Designing a nanobody against very short patch repair endonuclease

The target is very short patch repair endonuclease, a bacterial enzyme that nicks DNA at T:G mismatches. The site considered here spans helices and loops and mixes aromatic side chains with charged and polar ones.

Target sequence: MTDTISSTDRSKLMGRIRNKNTGPELAVRKALHAAGFRFRLHRRDLPGRPDIVLPRLRLAIFVHGCFWHGHDCRRGKLPDDNAEFWVEKIDRNKSRDVAAQAALSQAGWTVETIWQCQLKNGLEPLIERLRRVRERRSRNLQDR

The binder is a nanobody (VHH) of 112 residues, which starts as: EVQLVESGGGLVQAGGSLRLSCVASGIDIDDSFLAWYRQPPGNERDWVATIIDGDTRYADSVKGRFTVSRDNAKNTLYLQMNSLEPEDTATYYCWDHFDEIWGQGTLVTVSS

Computed backbone of the complex, before any changes:
Amino acid sequence: MTDTISSTDRSKLMGRIRNKNTGPELAVRKALHAAGFRFRLHRRDLPGRPDIVLPRLRLAIFVHGCFWHGHDCRRGKLPDDNAEFWVEKIDRNKSRDVAAQAALSQAGWTVETIWQCQLKNGLEPLIERLRRVRERRSRNLQDR
Amino acid sequence: EVQLVESGGGLVQAGGSLRLSCVASGIDIDDSFLAWYRQPPGNERDWVATIIDGDTRYADSVKGRFTVSRDNAKNTLYLQMNSLEPEDTATYYCWDHFDEIWGQGTLVTVSS
């Protein structure tokens, strides 16, 4: 996909692009790659269409924007103006998140969420949790 | 720290156009929740338009006439105001929702 289209088409395309391959998603992908993990992006066949999937670990990662997914942090505060609109929109997103994570868990997936505000301090702990999952999987295979 | 500086206000005749600018410092405008507000003389501050992650919203009174946009290279938010009416006369403010910071405002006067 190229950036040779009209201004109106570019705005529409950029909206689609911003729902995927965001700056936070890129940061997580770089950390995963540096740590030696193999992953797939934007699996649309899974509940909630996780941003990052590690199939060998049966693990899905959601990279959530704090405002859009209603995180309990400074960036998750809703505006006072049009409050009814924003509350309804964010509550719908939160409900979808809960349902998607439940569906993934019932299908045997491990679900990890990393919030936009946690990228600076949360990436290393996430990577460590993933290393432990990989280690447990290797140990279980050896014990068979 | 975070600063927002509006400019581009002035006197314009009804039916005319103006483009307001809000230059931001201390934040990245493409990673912000920004809005335009306006305060008519002797009245409360009213919401005009909002932009977050490329999603835009407008008050009904300005929908179709005003357009919010940004230039990430200049770290600047714009408000293009077309088909101006005397009722659009106000001091226009830029607002950063995440940091709860107002700009100083720029006066727009629309004469009949």

All structures and binding outcomes here are computed predictions, and none comes from an assay. Numbering is sequential along each chain, not by an antibody scheme. Every substitution is in the binder, and each variant is compared with the parent sequence, meaning the best design so far.

Q: Binder Asp55, in CDR2, lies against target Trp68, and binder Asp99, in CDR3, forms a salt bridge with target Arg74. Assuming the D55V/D99G variant were built, would it beat the starting design at binding?

A: Most likely, yes, and it becomes the parent sequence. Val55 touches target Trp68, Phe85 and Trp86, while Gly99 gives up the salt bridge. The pose shifts, with binder Ile52 reaching target Trp86 and binder Arg57 hydrogen bonding to target Asn82. Valine plausibly suits this aromatic patch, though this variant alone cannot apportion the credit.

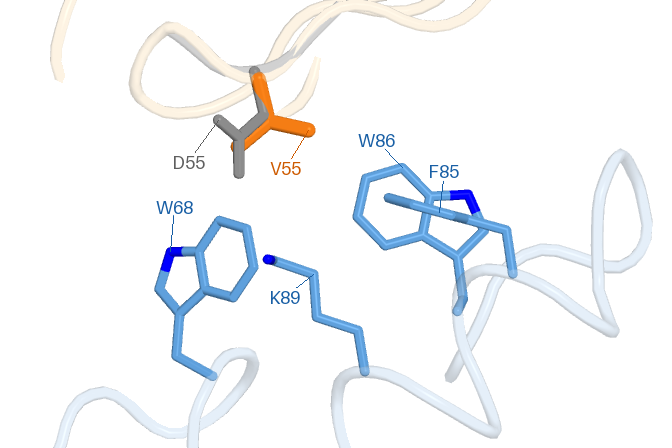
D55V near target Trp68, Phe85, Trp86 and Lys89, with the old binder laid onto the new pose, the old side chain gray, the new one orange and target residues blue. Only one of the repeated predictions is pictured each time, with dashes for its possible hydrogen bonds; some don't hold up in repeat predictions, and the text doesn't count them.

Q: Binder Val55 now rests against target Trp68, Phe85 and Trp86. Is the V55D variant predicted to be a stronger binder?

A: No, it is predicted to be weaker, so Val55 stays. Asp55 only grazes target Trp68 and Lys89. As the pose moves, binder Ile52 loses target Trp86, although binder His97 gains contact with target Lys77. This reversal isolates position 55 and suggests that the aromatic rings favor a nonpolar neighbor over a carboxylate, which is costly to strip of water.

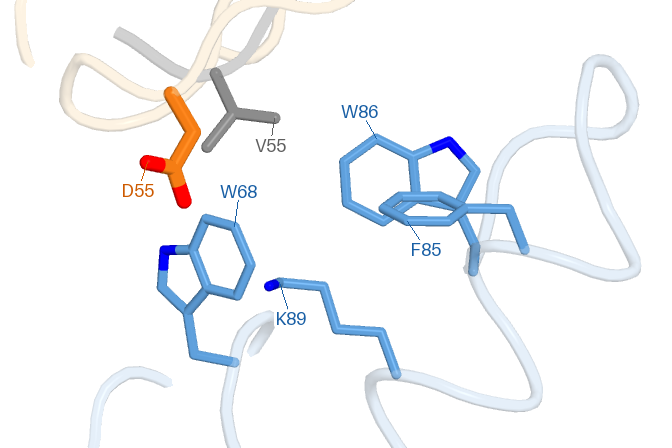
V55D with target Trp68, Phe85, Trp86 and Lys89.

Q: Binder Gly54, in CDR2, has no lasting contact with the target. Were the binder to carry G54D, how would it fare?

A: Likely better than the parent sequence, and Asp54 is carried forward. It makes no lasting contact either, so the contacts do not explain the gain.

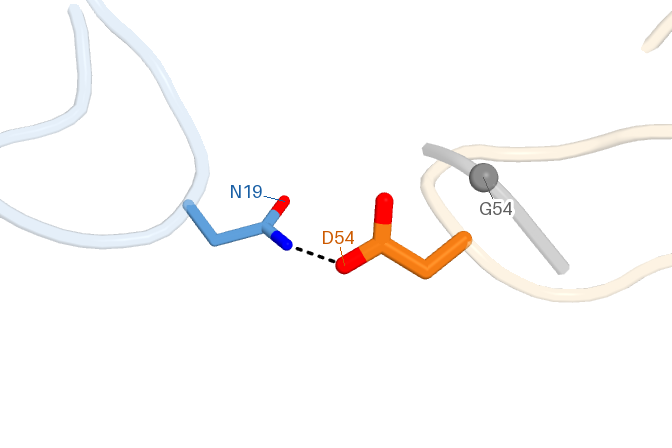
G54D with target Asn19.

Q: Binder His97, in CDR3, hydrogen bonds to the backbone of target Lys77 and leans on target Lys77 and Pro79. How would you characterize the impact of H97W on the bound state?

A: The modelled bound state is greatly destabilized, and His97 stays. Trp97 touches target Lys77, Leu78 and Pro79 but lacks the hydrogen bond. In the shifted pose, binder Asp31 loses its salt bridge to target Arg75, while binder Phe33 and Tyr37 lose their packing against target Trp86 and Asp81, respectively. The larger ring probably disturbs the fit across the interface.

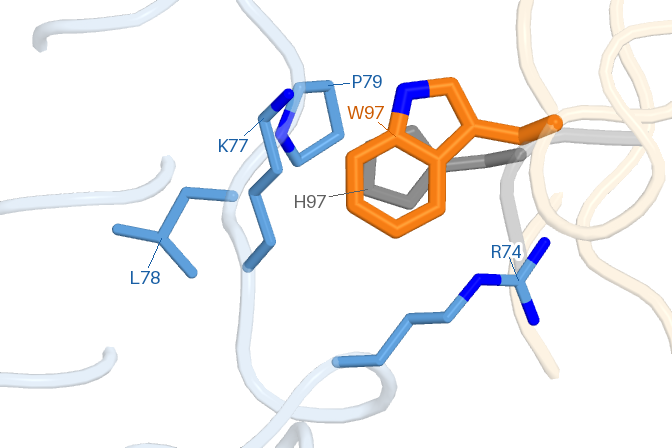
H97W with target Arg74, Lys77, Leu78 and Pro79.

Q: Binder Arg57, in CDR2, hydrogen bonds to target Asn82 and lies along target Phe85 and Trp86, while binder His97 engages target Lys77 and Pro79. Could you tell me whether R57N/H97W improves predicted affinity?

A: No, predicted affinity drops sharply, and neither substitution is kept. Asn57 retains arginine's partners, while Trp97 touches target Leu78 and Pro79. The pose shifts: binder Thr50 and Ile52 gain contacts, but binder Phe33 loses target Pro79 and Trp86, and binder Asp31 loses target Gln116. H97W may be enough to explain the drop, leaving the effect of R57N unknown.

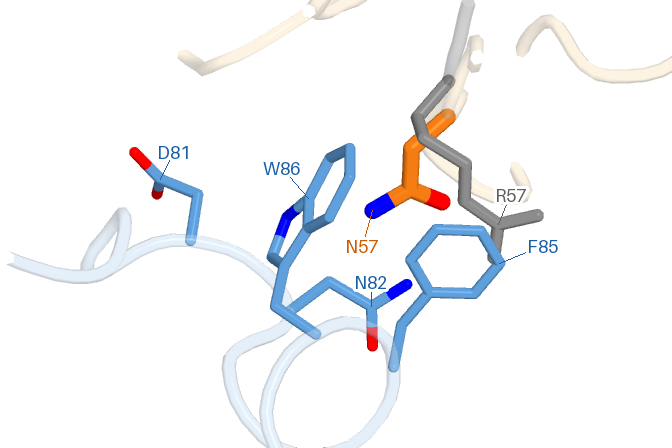
R57N with target Asp81, Asn82, Phe85 and Trp86.

Q: Binder Asp31, in CDR1, makes a salt bridge and a backbone hydrogen bond with target Arg75, plus a hydrogen bond to target Gln116. Binder Asp53, in CDR2, touches and hydrogen bonds to target Trp68. If D31A/D53V were built, would it beat the parent sequence?

A: Probably not; it is predicted to fall far short and is set aside. The binder cannot be placed reliably on the target, so its new contacts are unknown. Neither new side chain can hydrogen bond, which may matter, but their effects cannot be separated.

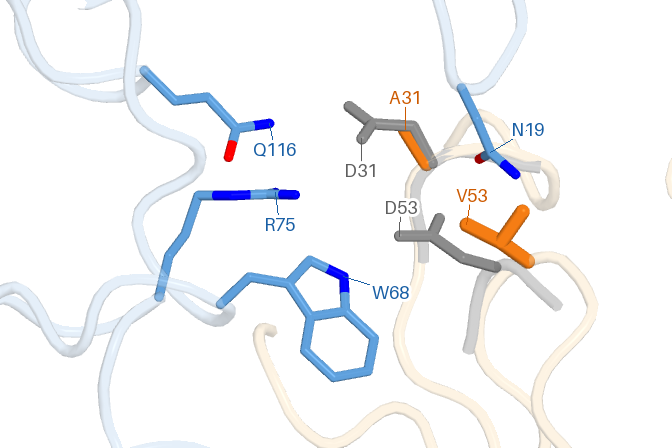
D31A/D53V laid onto the earlier design's pose, with target Asn19, Trp68, Arg75 and Gln116.

Q: Binder Arg57 combines a hydrogen bond to target Asn82 with packing against target Phe85 and Trp86. Is the R57W variant expected to bind more strongly?

A: No, it is expected to be far weaker, and Arg57 stays. No dependable model of the complex emerges to explain why. Perhaps a rigid indole cannot fit where the flexible arginine lies.

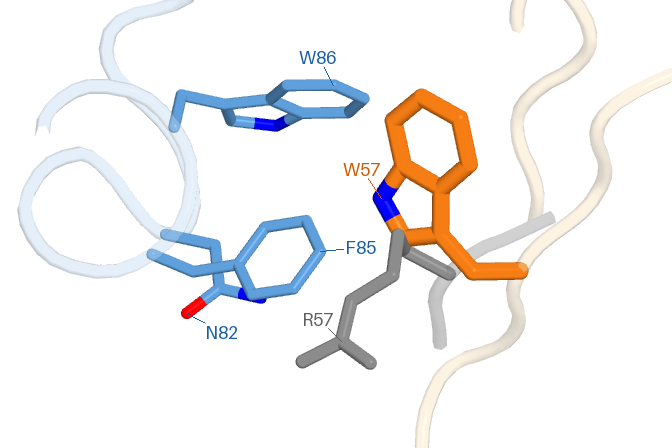
R57W with target Asn82, Phe85 and Trp86.

Q: Binder Phe33, in CDR1, nestles against target Phe67, Pro79 and Trp86, and binder Gly99 just brushes target Arg74. Were the binder to carry F33S/G99D, how would it fare?

A: Likely worse than the parent sequence, which is retained. Ser33 only grazes target Pro79. Asp99 restores the salt bridge to target Arg74, and binder His97 gains packing and a backbone hydrogen bond with target Leu78. Losing the aromatic ring plausibly outweighs these additions, although neither substitution is isolated here.

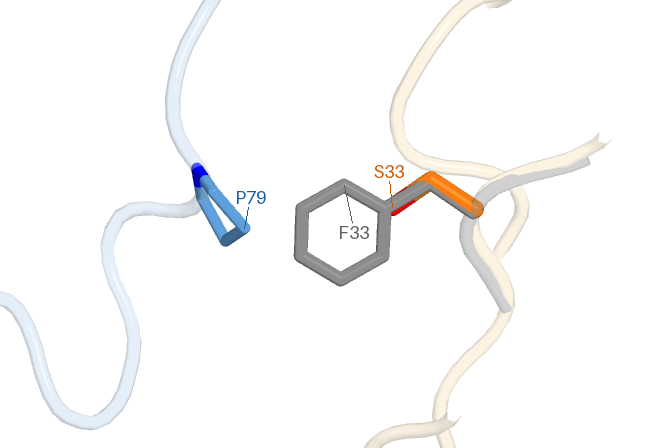
F33S with target Pro79, the old binder laid onto the new pose.

Q: Binder His97 sits against target Lys77 and Pro79, hydrogen bonded to the lysine's backbone. What impact does H97M have on the bound state?

A: The computed bound state is strongly destabilized, so His97 remains. Met97 touches only target Pro79. The pose moves, parting binder Asp31 from target Gln116 and binder Phe33 from target Pro79 and Trp86. Both methionine and tryptophan lose the backbone hydrogen bond, which suggests that histidine's compact polar ring supplies something nonpolar packing cannot.

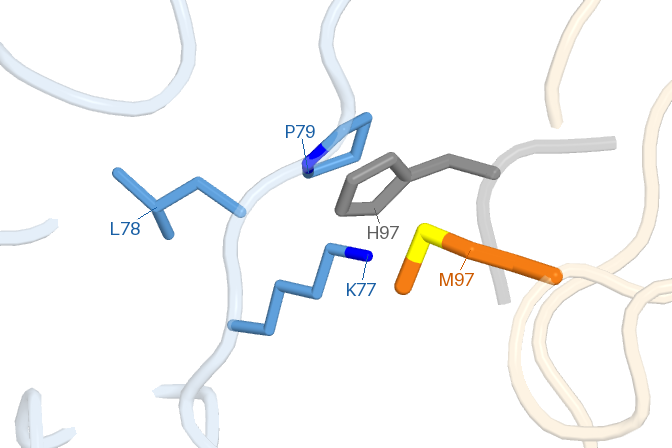
H97M with target Lys77, Leu78 and Pro79.

Q: The ring of binder Phe33 contacts target Phe67, Pro79 and Trp86. Could you tell me whether F33I improves predicted affinity?

A: No, predicted affinity drops, and Phe33 is kept. Ile33 reaches only target Phe67, and in the altered pose binder Phe98 loses that same residue. Being hydrophobic seems insufficient here, since isoleucine, like serine, lacks the reach and flat face of the ring.

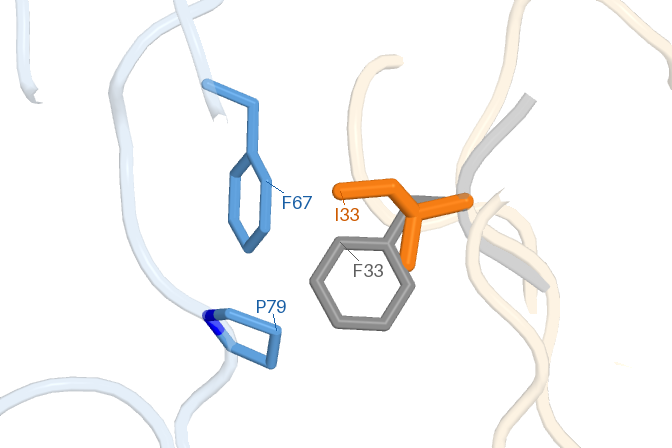
F33I with target Phe67 and Pro79, the old binder laid onto the new pose.

Q: Binder Glu100, in CDR3, forms a salt bridge with target Lys77. Assuming E100D were built, would it beat the parent sequence?

A: Probably not; they would be about even, and Glu100 stays. The pose shifts and the shorter Asp100 has no persistent contact. The bridge apparently adds little, as is common for ion pairs exposed to water.

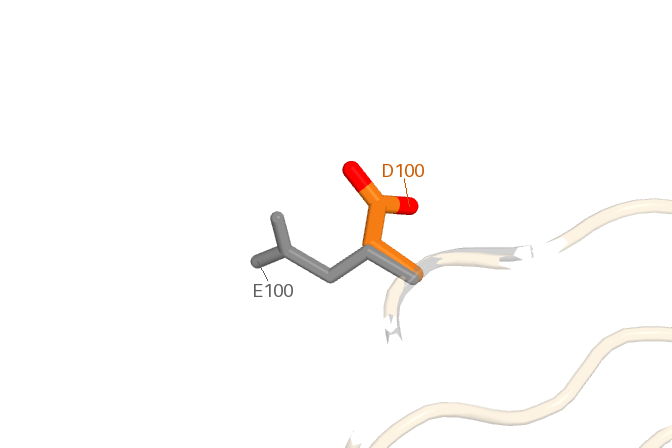
E100D, the old binder laid onto the new pose, with no target residue close enough to draw.

Q: Binder Ile29, in CDR1, makes no sustained contact with the target. Is I29V predicted to be a stronger binder?

A: No, it is predicted to bind about as well, and it is not adopted. Val29 also stays clear of the target, which probably explains why trimming this side chain matters little.

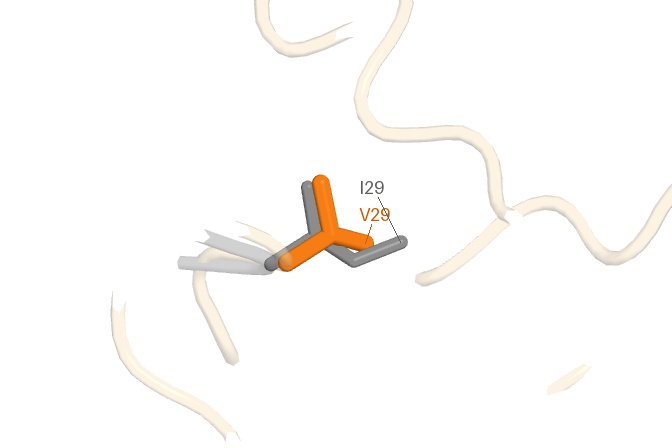
I29V, the old binder laid onto the new pose, with no target residue near enough to show.

Q: Binder Ile52, in CDR2, lies against target Phe67, Trp68 and Trp86. Were the binder to carry I52F, how would it fare?

A: Likely better, and Phe52 joins the parent sequence. In a shifted pose it touches target Phe67 and Trp68 but no longer Trp86. Since it gains no new partner, the benefit may come from a better fit between aromatic rings.

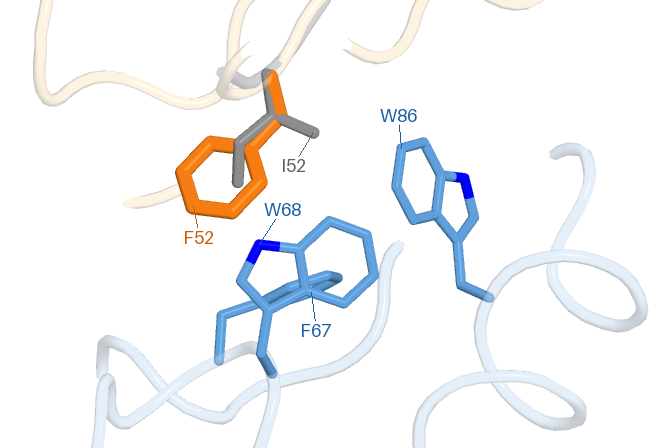
I52F with target Phe67, Trp68 and Trp86, the old binder laid onto the new pose.

Q: Binder Gly99 makes only glancing contact with target Arg74. How would you describe the effect of G99I on the bound state?

A: Its modelled stability is essentially unaltered, so Gly99 stays. The pose shifts, yet Ile99 still only skims target Arg74. The added bulk seems to find little to rest against.

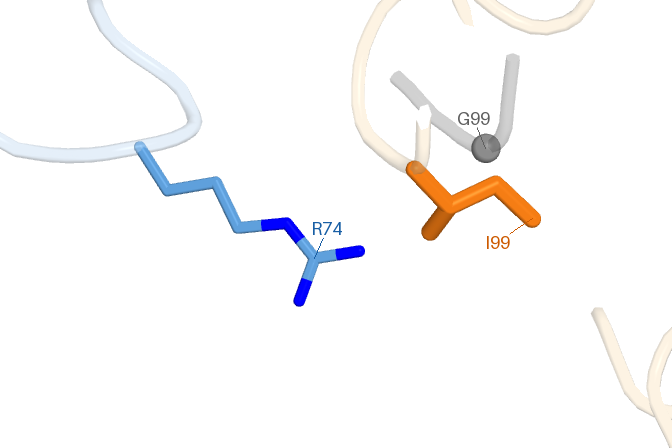
G99I with target Arg74.

Q: Binder Asp54 has no regular partner on the target. Could you tell me whether D54Q improves predicted affinity?

A: No, predicted affinity is steady, and Asp54 is retained. Gln54 brushes target Gly15, and binder Phe52 picks up target Trp86. A negative charge therefore seems unnecessary at position 54.

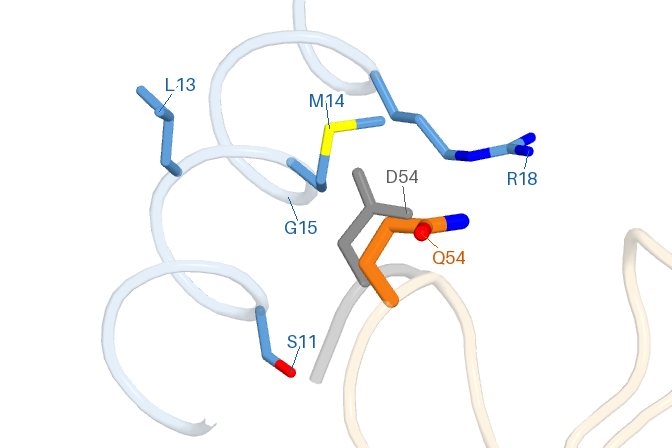
D54Q with target Ser11, Leu13, Met14, Gly15 and Arg18.

Q: Binder Asp31 holds target Arg75 by a salt bridge and a backbone hydrogen bond, and also hydrogen bonds to target Gln116. If D31Q were built, would it beat the parent sequence?

A: Probably not; they would be roughly level, and Asp31 stays. Gln31 keeps only the backbone hydrogen bond to target Arg75. The aspartate's side-chain contacts thus appear dispensable, at least when glutamine takes its place.

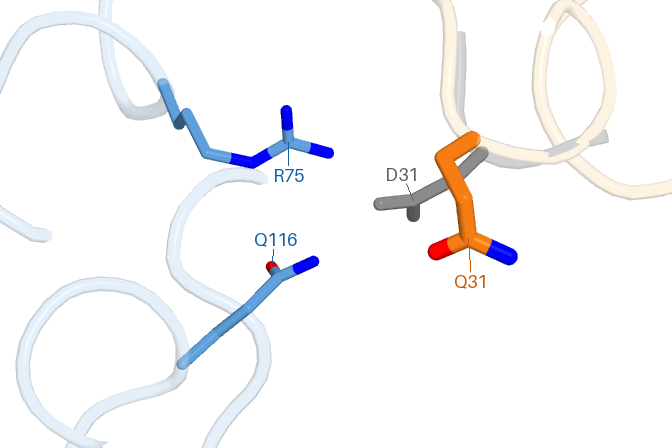
D31Q with target Arg75 and Gln116.

Q: Binder Asp54 remains without a lasting target contact. Is the D54E variant expected to be a stronger binder?

A: No, it is expected to bind about as well, and the parent sequence stands. Glu54 has no lasting contact either, though binder Phe52 and Asp53 gain packing against target Trp86 and Trp68, respectively. With aspartate, glutamine and glutamate alike, the earlier gain may come from replacing a flexible glycine and steadying the loop.

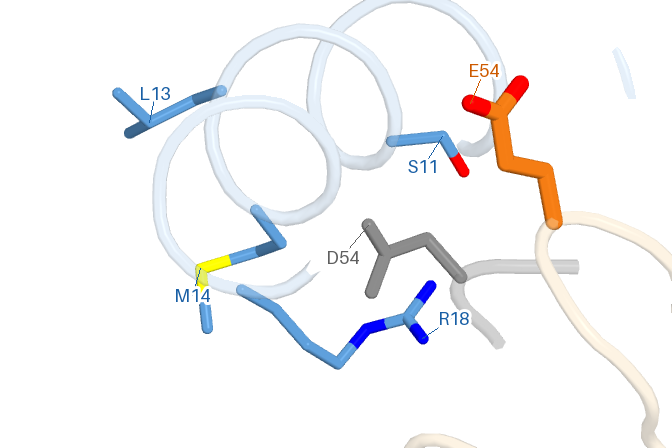
D54E with target Ser11, Leu13, Met14 and Arg18.

The best design overall carries I52F/G54D/D55V/D99G. It is predicted to bind far better than the starting design, and its interface is modelled with confidence.

Final sequence: EVQLVESGGGLVQAGGSLRLSCVASGIDIDDSFLAWYRQPPGNERDWVATIFDDVTRYADSVKGRFTVSRDNAKNTLYLQMNSLEPEDTATYYCWDHFGEIWGQGTLVTVSS

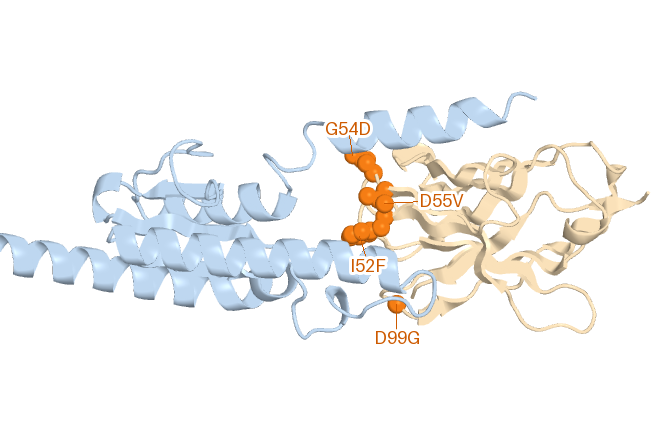
The whole final complex, with the target pale blue, the binder pale orange and side chains that differ from the start as orange spheres.

Against this target, the predictions favor a binder that covers the nonpolar surface of target Phe67, Trp68, Pro79, Phe85 and Trp86. On the binder, that means phenylalanine at 33 and 52 and valine rather than aspartate at 55. They also favor binder His97, with its hydrogen bond to the backbone of target Lys77, and a polar residue in place of glycine at 54. Binder Arg57 is much preferred to tryptophan, and binder Asp53 is prudent to keep, although it is never changed alone.

The predictions argue against shrinking binder position 33, putting tryptophan or methionine at 97, or making 31 and 53 nonpolar together. Salt bridges from binder positions 31, 99 and 100 to the target's basic residues appear to matter less than well-fitted packing and the hydrogen bond from binder His97.